Client: A phenylalanine sits among arginines and aliphatic side chains at this site on an HK97 gp10 family phage protein from an unclassified Mesorhizobium.

The target sequence is: MTTSISISRLRKIVAEADAAYATSREAMEGVRDAKSTVRAIEARINPKTGVDGVYETKNWDHVPRADWPPGYREAREALAEAEAAVSRQSEITQHAGRMKTRALEFARLHRIALPADLGGKF

The starting minibinder, 89 residues long, is: MSKEAKEIIIKLLKEVIKELKGKPGVSKNDKLLLELKKAHKEMIAAKSDEEFSKIAEKSIKVMSTSRNRKLFADSDKFFSLFFWMILIN

A model of the two together, with the target as the first chain:
């Protein structure tokens, strides 16, 4: 008996993992960008010390949202949504990555020659 | 699909069913358990490669749910069965 595998299905598993990795990277970049925006606004709206111009860190969670400065609510909501996107993606990426790893291990166990784009070597 | 591959799949399916029965919190009315038992009977009775493959595709979908991924996260038999059905021609 000659064991052969569907390269097309293996490529689909690998492609799903690679797509999930890319989505995860994009989501994490979104968090970094949203944090940068929040920090930039906070640098303008947080009180500064009178001596060296360093701003104080204020806990805006203790301030009613109605009292937040213009633009700050939108920046904080954008950060929360970016963080939610990372959280939603985390399980998807972990599963797809495990499927890719186990599928390639299965191919190696059965000594299947793989194309170079799937990590095959001569 | 070769006769030998079908025999391996049927054997692995029986082993996964046995493993599932032994897991805590799995009742005799468990959806996955009932679907895999049904698939096992149908695969034994299948008269063509096309019929066998359709049963395997249905089984793949049921096995792929979030609950079942977590339930079998460390099961070598489950993943072996899964990849035999998906990857082996």
């Amino acid at each position: 008996m000659t064991t052969s595998i569907s390269i097309s299905r293996l490529r689909k598993i690998v492609a799903e993992a690679d797509a999930a990795y890319a989505t995860s990277r994009e989501a994490m970049e979104g968090v970094r960008d949203a944090k940068s925006t929040v920090r930039a606004i906070e640098a303008r709206i947080n009180p500064k010390t009178g001596v060296d111009g360093v701003y104080e860190t204020k806990n805006w969670d203790h301030v009613p949202r109605a009292d937040w400065p213009p633009g700050y609510r939108e920046a904080r909501e954008a950060l929360a949504e970016a963080e939610a996107a990372v959280s939603r993606q985390s399980e998807i990426t972990q599963h797809a990555g495990r499927m890719k790893t186990r599928a390639l291990e299965f191919a190696r166990l059965h000594r299947i020659a793989l194309p170079a784009d799937l990590g095959g070597k001569f | 699909m070769s006769k030998e591959a079908k025999e391996i799949i049927i054997k692995l399916l029986k082993e996964v069913i046995k493993e599932l029965k032994g897991k805590p919190g799995v009742s005799k009315n468990d959806k996955l358990l009932l679907e895999l038992k049904k698939a096992h009977k149908e695969m034994i009775a299948a008269k063509s490669d096309e019929e066998f493959s359709k049963i395997a595709e249905k089984s793949i979908k049921v096995m792929s749910t979030s609950r079942n991924r977590k339930l079998f996260a460390d099961s070598d038999k489950f993943f072996s069965l899964f990849f035999w059905m998906i990857l082996i021609n």

Consultant: Every structure and outcome here is computed, and none has been confirmed by experiment. Each mutant is built on and compared with the baseline, the best design so far.

Client: Does predicted binding rise after changing the binder's Trp84 to Ile?

Consultant: No, it falls. In helix 5, Trp84 rests against the target's Phe106 and His110, and the mutant cannot be placed reliably. Isoleucine probably covers too little of those rings.

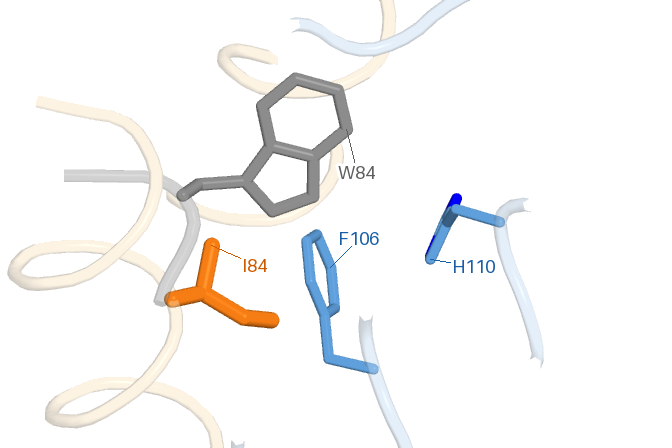
Trp84 to Ile beside target Phe106 and His110, with the old side chain gray, the new one orange and target residues blue. Here and below, any dashes link polar atoms that lie close in one sampled model; the description keeps to bonds found in a majority of the models.

Client: Does Phe83 to His strengthen the binder's hold?

Consultant: No, predicted binding weakens. Phe83, also in helix 5, lies against the target's Met99, Arg102, Ala103 and Phe106. With histidine the docking becomes uncertain, suggesting that a polar ring suits this largely greasy patch poorly.

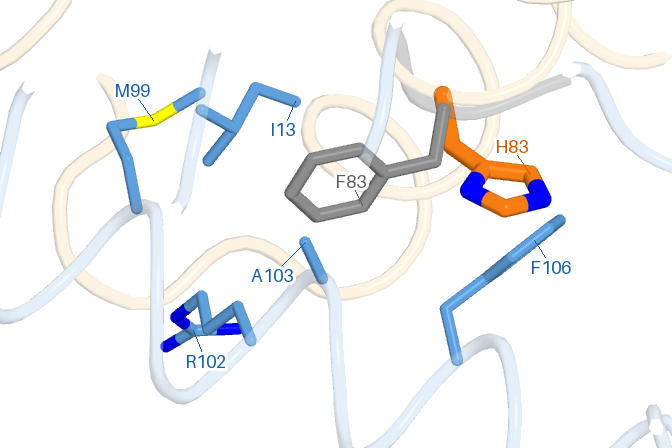
Phe83 to His, overlaid on the baseline pose, with target Met99, Arg102, Ala103 and Phe106.

Client: Does Ser53 to Arg hurt binding?

Consultant: No, it is predicted to help greatly, and this mutant becomes the baseline. Neither residue at this helix 3 position keeps contact with the target. The binder's Asn89 gains packing against target Ser4 and Ile5, but the contacts do not explain so large a gain.

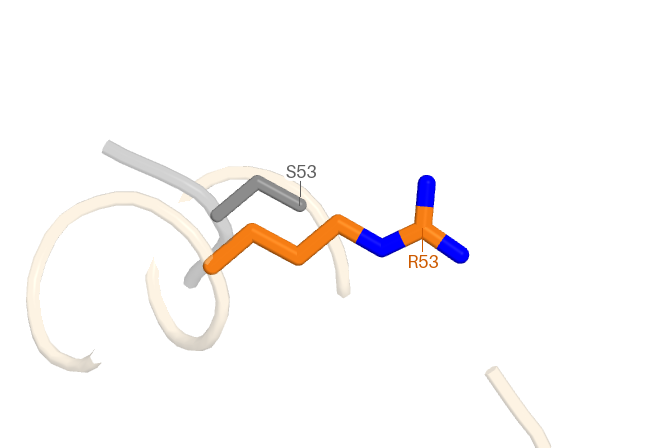
Ser53 to Arg, with no target residue near enough to draw.

Client: Does Leu87 to Met cost us anything?

Consultant: Yes, a great deal of predicted binding. Leu87 in helix 5 nestles among the target's Ile5, Arg9, Leu10 and Phe106, with a backbone hydrogen bond to Ser6. The mutant has no dependable placement; flexible methionine may fit less snugly than branched leucine.

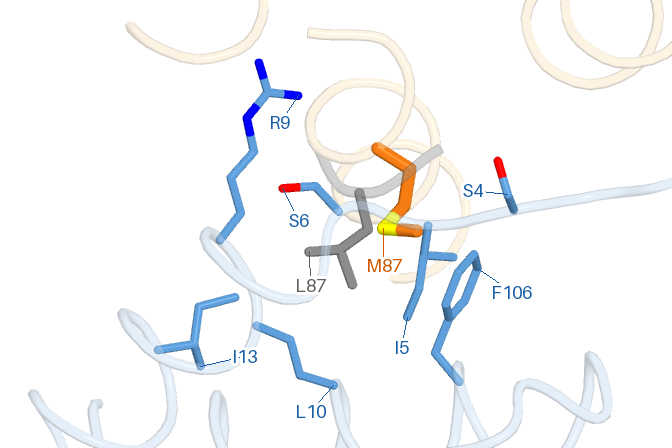
Leu87 to Met, overlaid on the baseline pose, with target Ile5, Arg9, Leu10 and Phe106.

Client: How does Ser80 to Ala with Leu87 to Ala compare with the baseline?

Consultant: It is predicted to fall far short. Ser80 in helix 5 only grazes target Phe106, whereas Leu87 is well surrounded. No convincing complex emerges. Losing leucine's bulk is the likelier cause, though the edits are not separated.

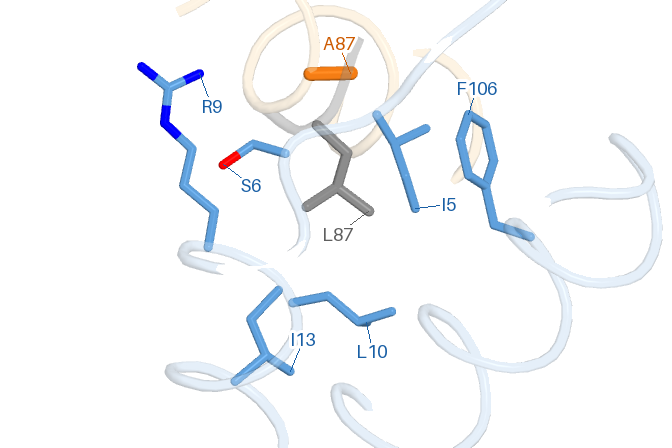
Leu87 to Ala, overlaid on the baseline pose, with target Ile5, Arg9, Leu10 and Phe106.

Client: How does Asp76 to Thr affect how favorable binding is?

Consultant: It is about unaffected in the prediction, so the baseline stays. This helix 5 position gives up a salt bridge to target Arg102 and just brushes Leu109. The binder shifts, and its Ile88 replaces Ile86 in hydrogen bonding to target Arg9, while its Trp84 reaches target Ile5. That rearrangement may compensate.

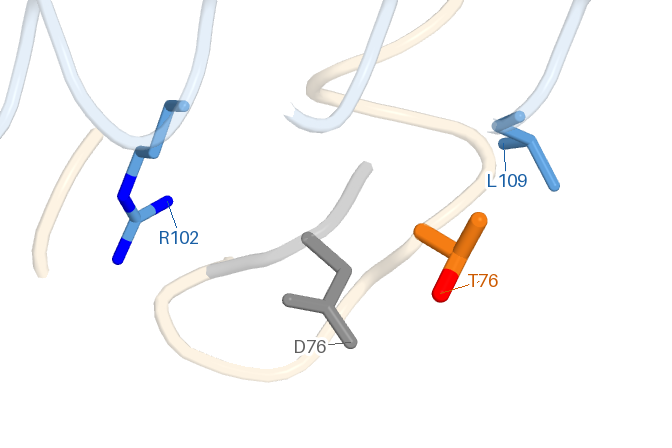
Asp76 to Thr, with target Arg102 and Leu109.

Client: Does binding rise after Ile86 to Arg plus Ile88 to Arg?

Consultant: No, predicted binding falls sharply. Ile86 in helix 5 packs against and hydrogen bonds through its backbone to target Arg9, while Ile88 in the following loop touches target Phe106. The mutant's placement is unresolved. Positive charges near an arginine and a nonpolar patch are plausibly unwelcome, but neither edit can be blamed alone.

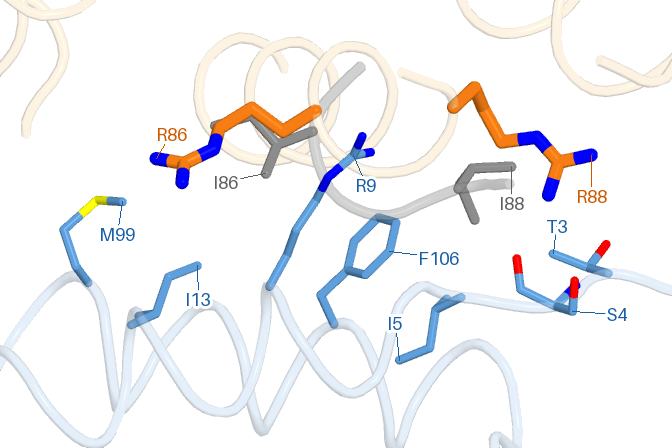
Ile86 to Arg and Ile88 to Arg, overlaid on the baseline pose, with target Ile5, Arg9 and Phe106.

Client: Does Glu4 to Asp with Arg69 to His strengthen the hold?

Consultant: No, modelled binding gets weaker. Position 4 in helix 1 still touches target Met1. In helix 4, His69 packs against target His95 and Met99 but lacks arginine's hydrogen bond to His95. The binder's Asp76 also loses its bridge to target Arg102. Either edit could be responsible.

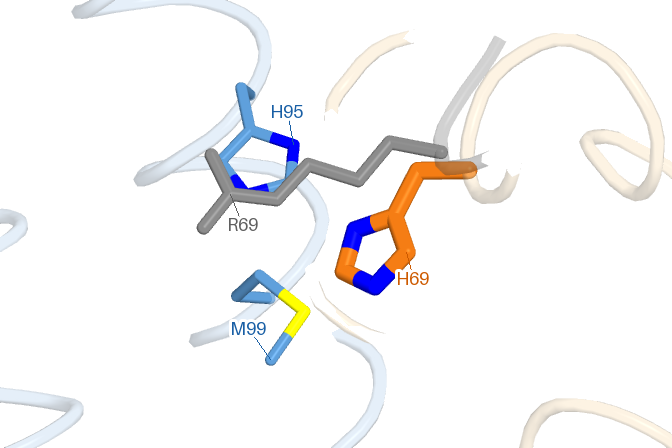
Arg69 to His, with target His95 and Met99.

Client: Does Phe83 to Ile hurt binding?

Consultant: No, it helps in the prediction and joins the baseline. Isoleucine keeps the same target neighbors: Met99, Arg102, Ala103 and Phe106. The binder's Arg69 and Lys70 also gain packing against target Glu91. Given the histidine result, this position seems to need nonpolar bulk more than a ring.

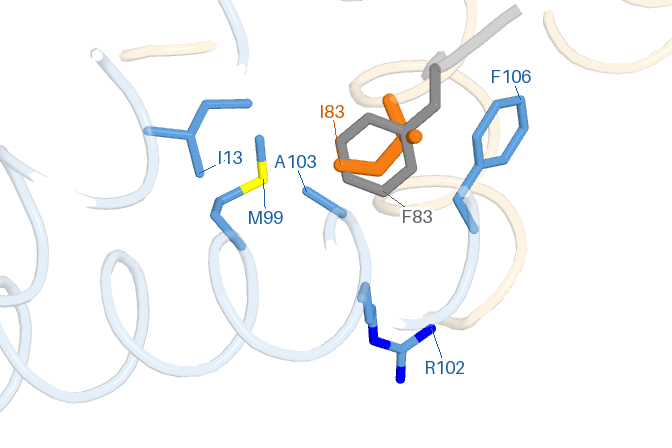
Phe83 to Ile, with target Met99, Arg102, Ala103 and Phe106.

Client: Does Glu57 to Asp cost anything?

Consultant: No, predicted binding holds, and the baseline is unchanged. Glu57 in helix 3 pairs with target Arg9 in the starting design but has no lasting contact in the baseline. Aspartate has none either, which may be why shortening matters little.

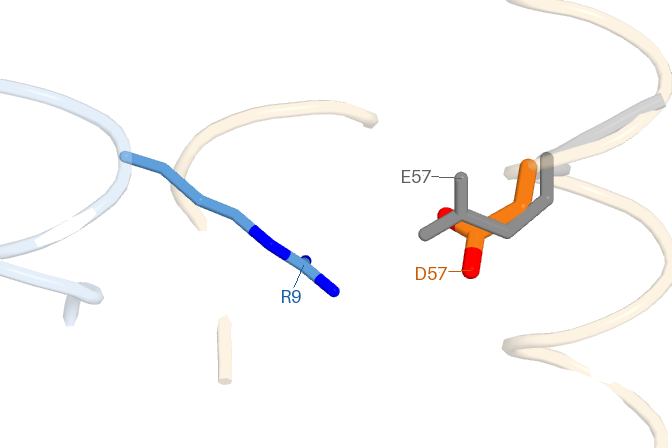
Glu57 to Asp, with target Arg9.

Client: How does Ala73 to Asp measure up against the baseline?

Consultant: It is expected to underperform. This loop residue keeps its backbone hydrogen bond to target Arg98 and adds a salt bridge, but the binder's Asp74 loses its own bridge to that arginine. Some packing against target Glu91 and His95 also goes. The new charge apparently displaces an existing partner.

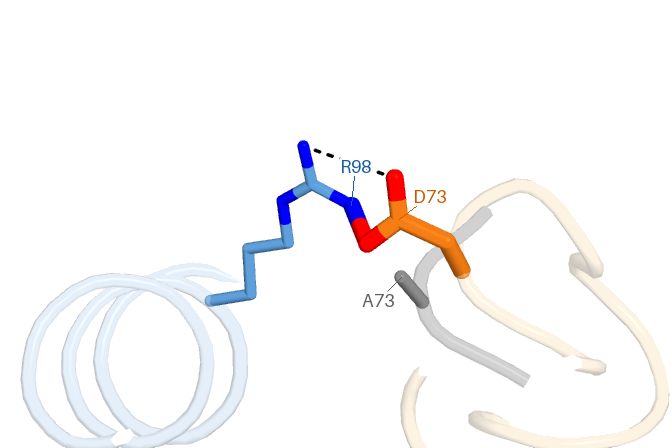
Ala73 to Asp, with target Arg98.

Client: What does Lys70 to Asn do to the favorability of binding?

Consultant: Computed favorability goes down. This helix 4 position trades packing against target Glu91 for a hydrogen bond to it, while the binder's Ala73 and Asp74 lose their bonds to target Arg98. Those losses probably outweigh the new bond.

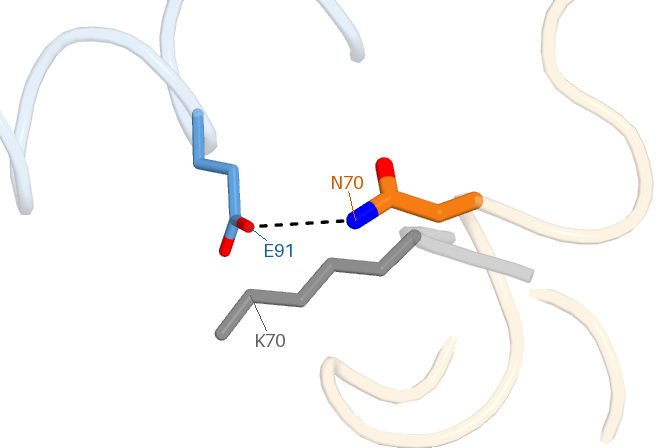
Lys70 to Asn, with target Glu91.

Client: Does binding rise after Phe82 to Met together with Ile88 to Val?

Consultant: Yes, predicted binding rises, and both edits enter the baseline. Met82 in helix 5 keeps contact with target Met99 but lets go of His95. Val88 retains target Phe106 and adds Thr3, and the binder's Ile86 reaches target Ile13. The smaller side chains may seat better, though neither earns the credit alone.

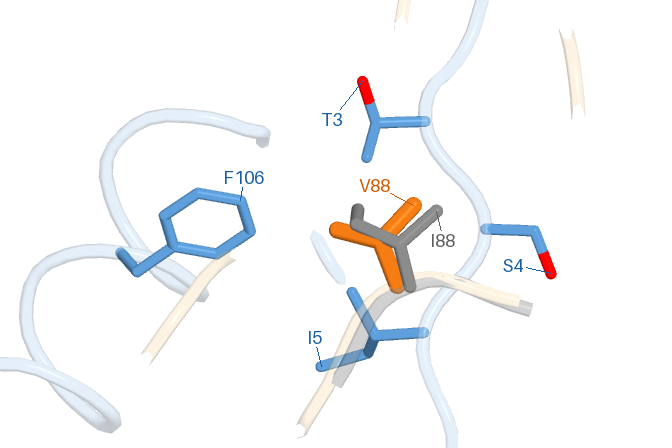
Ile88 to Val, with target Thr3, Ser4, Ile5 and Phe106.

Client: Does Ser66 to His with Leu87 to Phe tighten the hold?

Consultant: No, modelled binding is much weaker. His66 in helix 4 hydrogen bonds to target Glu91, which serine only skims. Phe87 keeps leucine's packing partners and adds target Phe106, but loses the backbone bond to Ser6. The binder's Val88 loses its packing, and Asn89 its backbone bond to target Ser4. The ring may pry the tail away, although His66 could contribute.

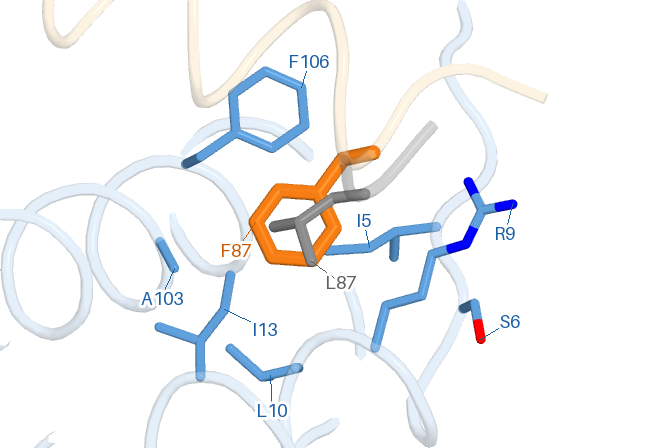
Leu87 to Phe, with target Ile5, Ser6, Arg9, Leu10 and Phe106.

Client: Does Arg69 to Gln hurt binding?

Consultant: No, predicted binding is essentially unchanged, and the baseline keeps arginine. Glutamine stays against target His95 and hydrogen bonds to it, but gives up the salt bridge to Glu91. The binder's Lys70 takes over that bridge, which may even things out.

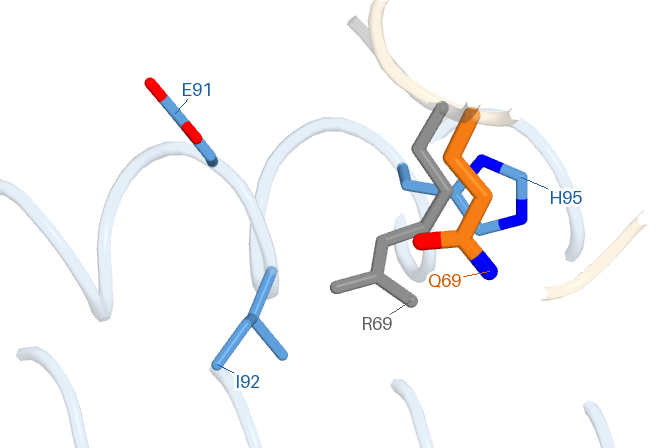
Arg69 to Gln, with target Glu91, Ile92 and His95.

Client: Is there a cost to Phe79 to Glu?

Consultant: Yes, predicted binding drops. Phe79 in helix 5 spreads across the target's His95, Arg98, Met99 and Arg102. Glutamate bridges to both arginines but packs only against Arg102, and the binder's Asp74 loses its bridge to target Arg98. The new ion pairs apparently cannot replace the ring's coverage.

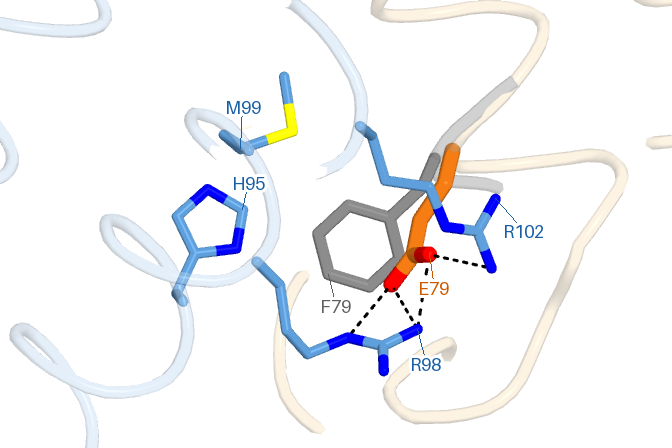
Phe79 to Glu, with target His95, Arg98, Met99 and Arg102.

Client: Which design ranks best overall?

Consultant: The one carrying Ser53 to Arg, Phe82 to Met, Phe83 to Ile and Ile88 to Val. It is predicted to bind far better than the start, with a confidently modelled interface.

Its sequence is: MSKEAKEIIIKLLKEVIKELKGKPGVSKNDKLLLELKKAHKEMIAAKSDEEFRKIAEKSIKVMSTSRNRKLFADSDKFFSLMIWMILVN

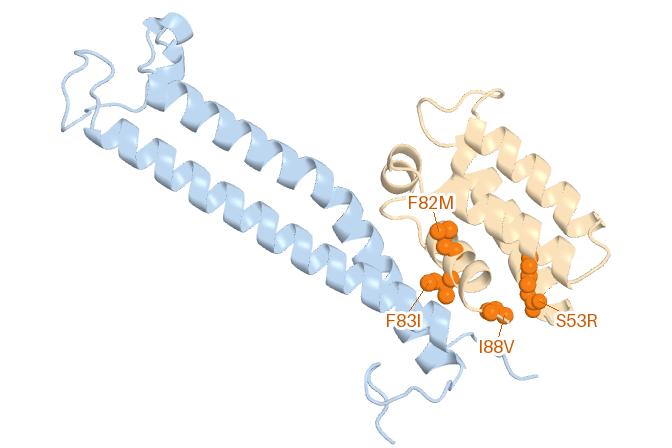
The final complex, with the target pale blue, the binder pale orange and side chains that differ from the start as orange spheres.

Client: What does this target want from a binder?

Consultant: The predictions favor a nonpolar face on helix 5: Phe79 across target His95 to Arg102, Ile83 between target Met99 and Phe106, Trp84 against target Phe106 and His110, and Leu87 beside target Ile5 and Leu10. They also favor Ile86, the Met82 and Val88 pair, and a tail whose backbone bonds to target Ser4 and Ser6. Binder Arg53 is strongly preferred for unclear reasons.

Around that core, they favor the binder's Lys70 near target Glu91 and Asp74 paired with target Arg98, while tolerating Asp57, Gln69 or Thr76. They argue against polar or charged residues on the nonpolar face, replacing Leu87, and adding salt bridges that merely displace existing ones.